User: The target is the bacterial T6SS Transcription factor RovC-like DNA binding domain-containing protein.

Target sequence: MRVTISSLQDVPPQGAVVTEYDRRHMTQYMRLLDAAGEGASWQEAAQIILGLDAQKEPERVRLVHDAHLERARWLSSEGYRQLAAGRTG

Starting nanobody sequence: EVQLVESGGGLVQPGGSLRLSCAASRFTFSAYPMYWVRQAPGKGLEWVSEINARTGTTKYPDSVKGRFTISRDNAKNTLYLQMNSLRPEDTAVYYCAAFVFTEGSDGTPGVVEYRGQGTLVTVSS

Predicted complex (target, then binder):
Amino acid sequence: MRVTISSLQDVPPQGAVVTEYDRRHMTQYMRLLDAAGEGASWQEAAQIILGLDAQKEPERVRLVHDAHLERARWLSSEGYRQLAAGRTG
Amino acid sequence: EVQLVESGGGLVQPGGSLRLSCAASRFTFSAYPMYWVRQAPGKGLEWVSEINARTGTTKYPDSVKGRFTISRDNAKNTLYLQMNSLRPEDTAVYYCAAFVFTEGSDGTPGVVEYRGQGTLVTVSS
């Protein structure tokens, strides 16, 4: 079996449409939102939620964390409408 | 378990005002938009108002625009609906609601809608 390259990209696909990447990473987005609301550090959130080692590549890990948290905030505030639309039909 | 508890309903005359409250707990309230829906007797659910989590932008259908004001206090985990110039057609059970990222009943992560048990508003002369 081929080892799948990590599904985690450095920056999620951008834009106003919810992507398959977003759907595959809903757990990470959910946990990032909760961690931020609880005041967790980006280092702790990146390690526990994204599986990244902030000591090896702190600048890259910070950017990956921040990009995913920002995408999660867009999803919870705007993109959720695309995810919830099937609930009316 | 997300909890949403509405209060503030009651009997009011046409033209009157009421303020509904919704106490939220057991989720990161500040991260999610909140909204009000209502269900008039014998009818389906009608969306009434929404407030964005990040920008505070509010939205209303034409049926209540200019009369209803949604607001939130993230420090108190509380959502509000100020209802002015009430009409008999506003009579309904009012629910606060949110779409929260969580595991659904099927065990998969996703967007799950939560609503409280509602508070009755009766507008009658």

All structures and changes in binding here are computed predictions, not measurements. What does T28->S in the binder's CDR1 do?

Model: T28->S makes the modelled interaction far weaker, so the starting design remains the reference. T28 hydrogen bonds to the target's D34, whereas the serine design cannot be placed reliably. Serine keeps the hydroxyl, which suggests that threonine's methyl group matters, perhaps by orienting that bond.

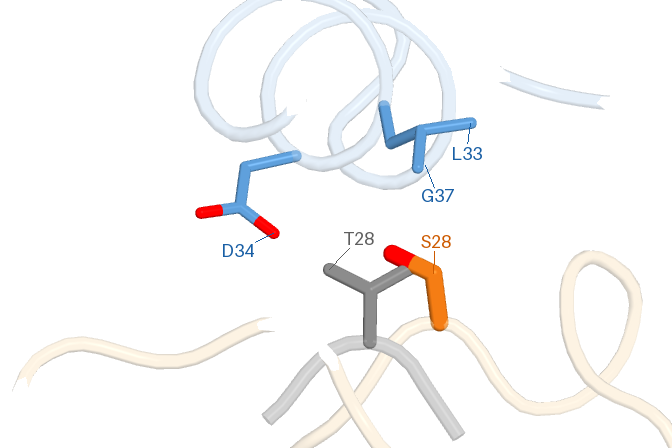
Binder change T28->S, with the old side chain gray, the new one orange and target residues L33, D34 and G37 blue. Only one of the repeated predictions is pictured each time, with dashes for its possible hydrogen bonds; the discussion ignores those that don't recur across predictions.

User: What about R54->Y in CDR2?

Model: This design ranks better and becomes the reference. Arginine forms a salt bridge with the target's E70 and rests against its R73 and S77. Tyrosine gives up the bridge but keeps the packing. A neutral ring may be a more comfortable neighbour for R73 than another positive charge.

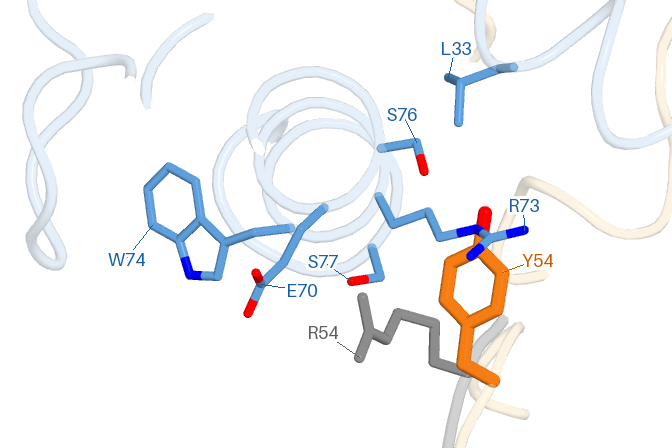
R54->Y beside target residues E70, R73, W74 and S77.

User: How does T28->S fare with Y54 in place?

Model: It again ranks far worse. The threonine bond to the target's D34 gives way to an uncertain binding arrangement, so Y54 does not make up for the missing methyl group.

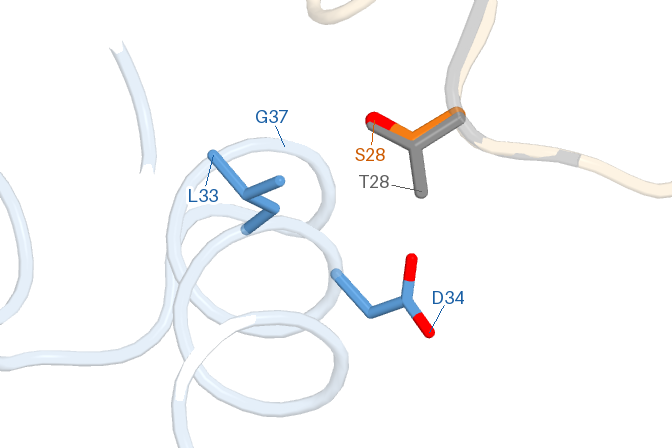
T28->S overlaid on the earlier design's pose, near target residues L33, D34 and G37.

User: And F101->N in CDR3?

Model: It is predicted to impair binding severely. F101 lies against a largely hydrophobic patch formed by the target's M26, M30, L33, L75, S76 and Y80. With asparagine, no dependable complex emerges. A short polar amide is probably a poor cover for that surface.

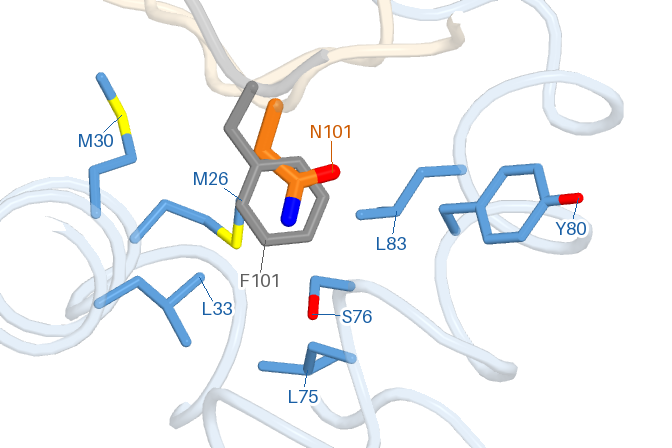
F101->N laid onto the earlier pose, among target residues M26, M30, L33, L75 and Y80.

User: What happens with F101->V?

Model: The result is a much poorer predicted binder, with no trustworthy position on the target. Valine is hydrophobic, but likely too short to fill the space the ring occupies between the target's methionines and leucines.

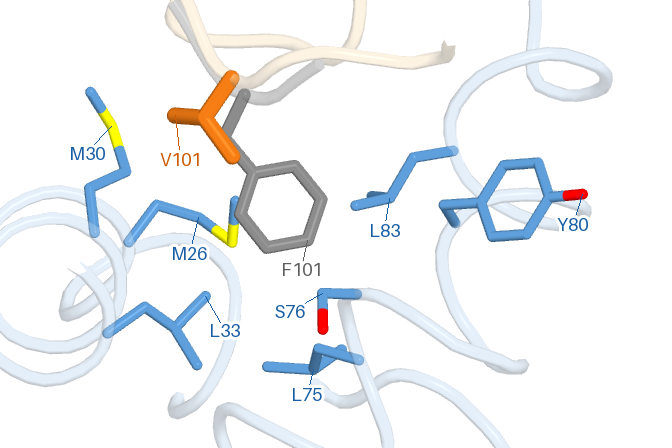
F101->V superimposed on the earlier pose, with target residues M26, M30, L33 and L75.

User: How about Y54->V?

Model: The modelled interaction gets far weaker, and Y54 stays. Tyrosine lies along the target's R73 and S77, while the valine design has no clear docking arrangement. Since arginine also reaches those residues, this position seems to need more length than valine offers.

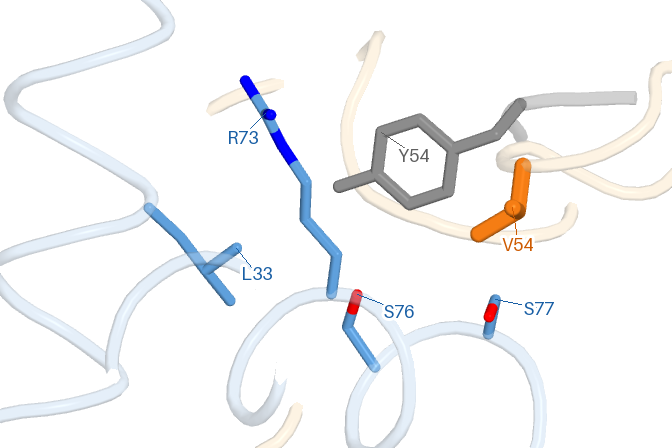
Y54->V overlaid on the earlier pose, near target residues R73, S76 and S77.

User: What does T28->N do?

Model: It ranks worse. Asparagine hydrogen bonds to the backbone of the target's L33 instead of to D34, and the binder's A31 loses its packing against L33. The amide finds a partner, but apparently at the cost of shifting CDR1.

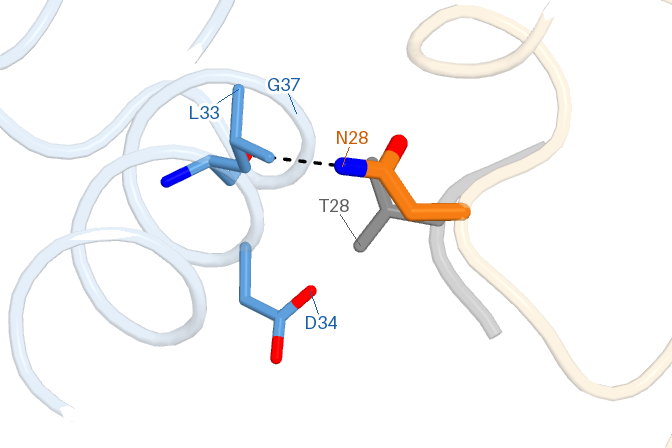
T28->N beside target residues L33, D34 and G37.

User: And F99->N in CDR3?

Model: Predicted binding falls sharply. The F99 ring sits against the target's Y80 and A84, and the asparagine design cannot be positioned with any certainty. The likely loss is a broad nonpolar surface that an amide cannot supply.

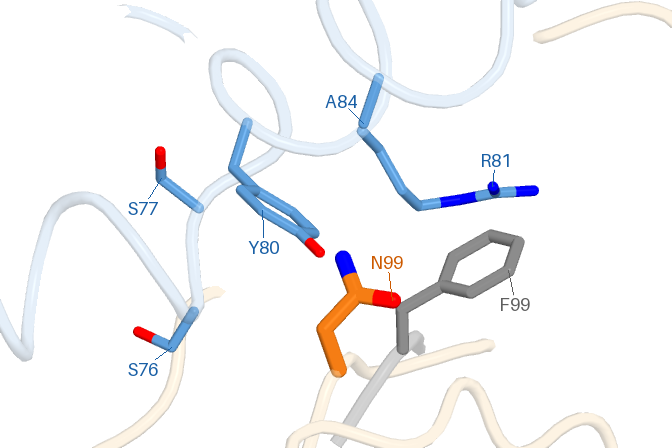
F99->N with target residues Y80, R81 and A84.

User: How does T28->Y compare with the reference?

Model: It ranks far worse. Tyrosine has a hydroxyl, but carries it on a long, rigid ring, probably too far out to reproduce threonine's bond to the target's D34. The modelled complex is too uncertain to show new contacts.

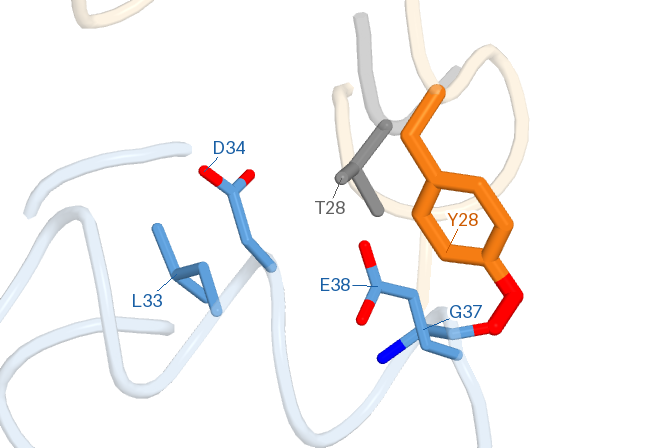
T28->Y near target residues L33, D34, G37 and E38.

User: What about T28->L?

Model: Leucine gives a much poorer predicted binder, without a reliable placement. Its side chain cannot hydrogen bond to the target's D34. Taken together, the changes here suggest that threonine's compact branched shape and its hydroxyl both matter, and T28 is kept.

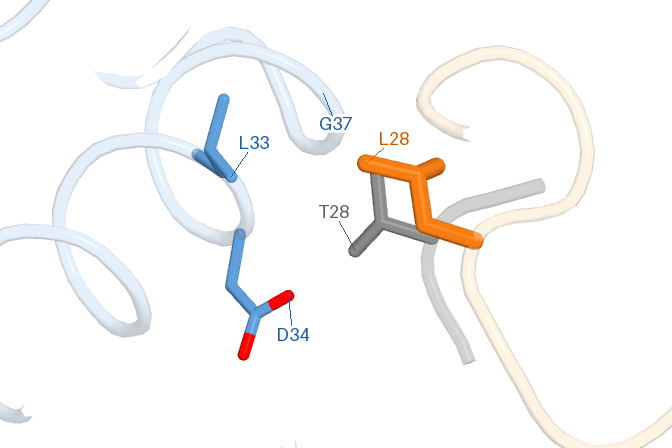
T28->L next to target residues L33, D34 and G37.

User: What does T58->I in CDR2 do?

Model: The modelled interaction gets stronger, so the reference now carries Y54 and I58. Neither threonine nor isoleucine touches the target consistently, and the contacts do not explain the gain.

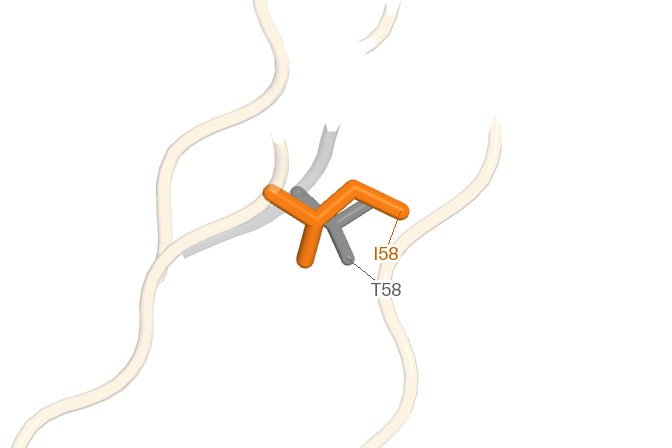
T58->I, with no target residue close enough to be drawn.

User: And P109->L in CDR3?

Model: That change is predicted to impair binding. Leucine meets the target's M26 just as proline does. Elsewhere, the binder's V111 gains contact with the target's A84, while the binder's E103 loses contact with the target's M30. Removing proline's backbone constraint may let the loop settle less favorably.

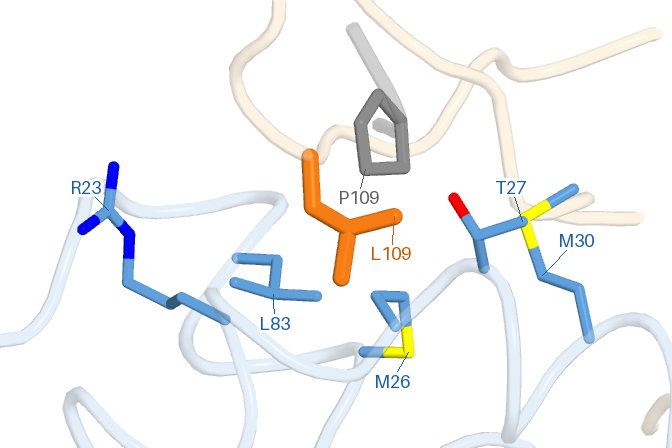
P109->L with target residues M26, T27, M30 and L83.

User: How does F101->M fare?

Model: It is a better predicted binder, and M101 joins Y54 and I58 in the reference. Methionine keeps the contacts with the target's M26, M30, L75 and S76, though not those with L33 and Y80. Its long, flexible, nonpolar chain may fit the patch more easily than a rigid ring, while retaining reach that valine and asparagine lack.

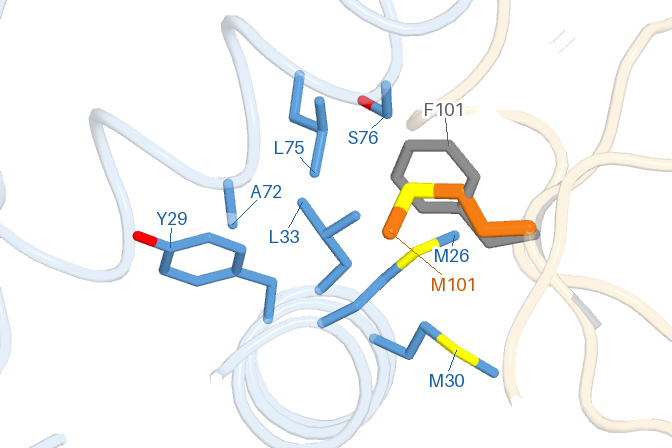
F101->M among target residues M26, M30, L33, L75 and S76.

User: What about N52->H in CDR2?

Model: This design ranks worse. Both side chains hydrogen bond to the target's E78, and the binder's V111 even adds contact with the target's A84. These contacts give no clear reason for the drop, though the bulkier ring may be harder to accommodate.

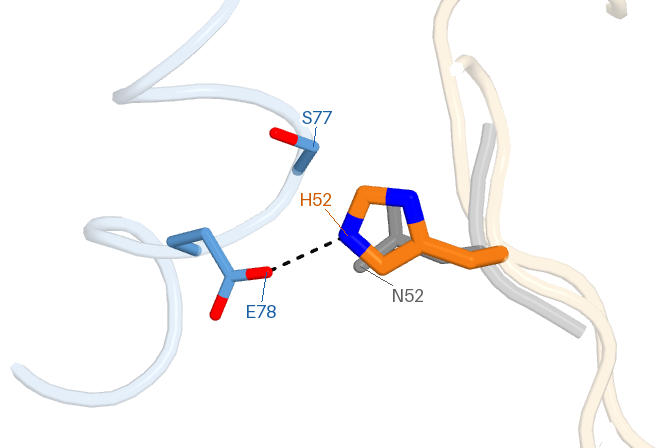
N52->H beside target residues S77 and E78.

User: What happens with P109->A?

Model: The modelled interaction weakens, although alanine still touches the target's M26. A larger and a smaller residue both keep that contact and rank below proline, which points to its effect on loop shape.

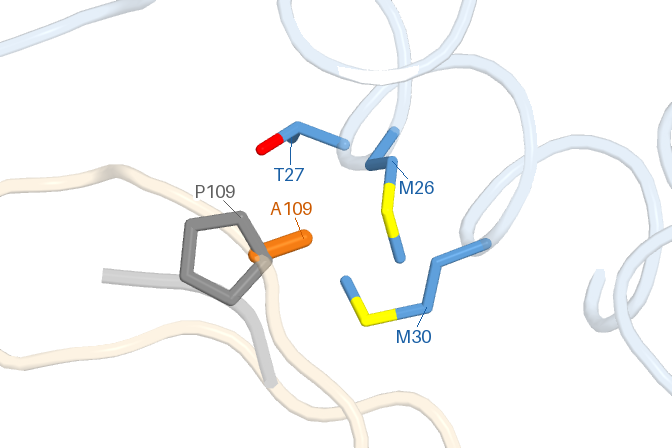
P109->A near target residues M26, T27 and M30.

User: And V111->P in CDR3?

Model: It yields a poorer predicted binder. Proline keeps valine's contacts with the target's Y80 and L83, adds A84, and makes a backbone hydrogen bond to R87. That arginine also gains a salt bridge from the binder's D106 and a backbone hydrogen bond from its T108, while the binder's P109 reaches the target's M30.

However, the binder's P33, Y54 and M101 lose their packing against the target's Y80, S77 and L75, respectively. The added contacts, several of them polar and competing with water, apparently do not repay those losses.

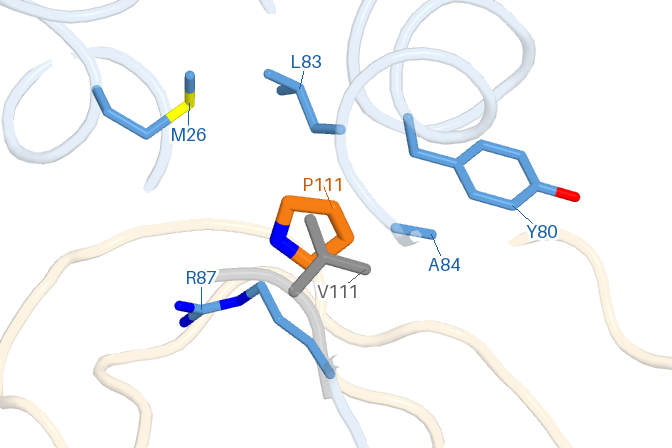
V111->P with target residues Y80, L83, A84 and R87.

User: What does M101->A do?

Model: It ranks far worse, so M101 stays. Methionine spans the target's M26, M30, L75 and S76, whereas the alanine design finds no convincing placement. A lone methyl group presumably leaves that patch uncovered.

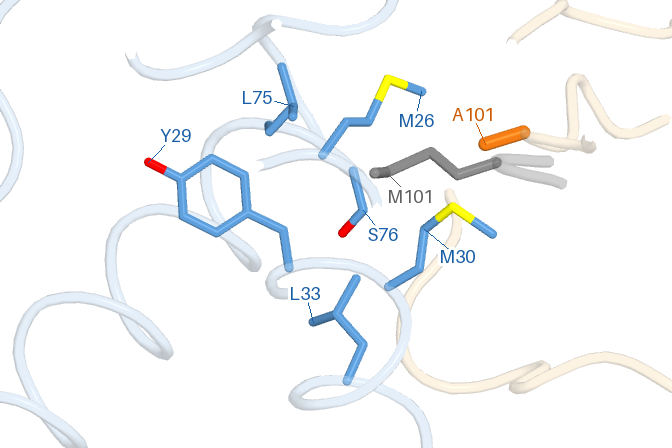
M101->A overlaid on the earlier pose, among target residues M26, M30, L75 and S76.

User: Which design is best overall?

Model: The one combining R54->Y, T58->I and F101->M. It ranks far better than the start, and its interface is predicted with confidence.

Final sequence: EVQLVESGGGLVQPGGSLRLSCAASRFTFSAYPMYWVRQAPGKGLEWVSEINAYTGTIKYPDSVKGRFTISRDNAKNTLYLQMNSLRPEDTAVYYCAAFVMTEGSDGTPGVVEYRGQGTLVTVSS

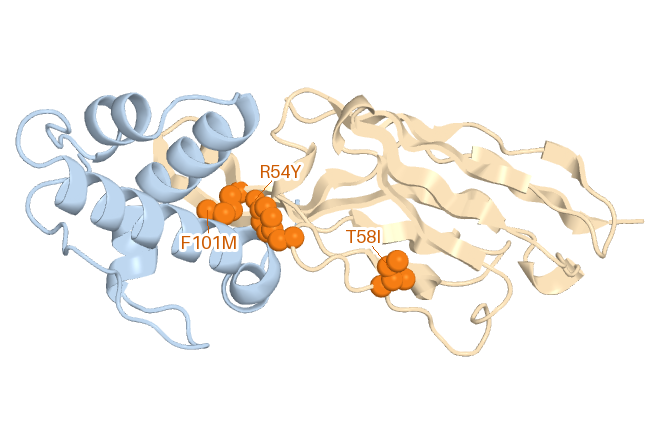
The whole final complex, with the target pale blue, the binder pale orange and the side chains that differ from the start as orange spheres.

User: What does this target want from a binder?

Model: The predictions favor substantial nonpolar side chains in CDR3 against this mostly helical site. At binder position 101, methionine does best on the target's M26, M30 and L75, followed by phenylalanine. The binder's F99 covers the target's Y80 and A84, while P109 and V111 are preferred over their tested replacements.

Around that core, the predictions favor the binder's T28 bonding to the target's D34, N52 bonding to the target's E78, and Y54 lying along the target's R73 and S77. I58 helps in the models without a steady contact.

They argue against shrinking binder positions 54 or 101, placing a small polar residue at 99 or 101, and replacing T28, even with serine. Extra contacts alone do not ensure better predicted binding, especially when existing packing is lost.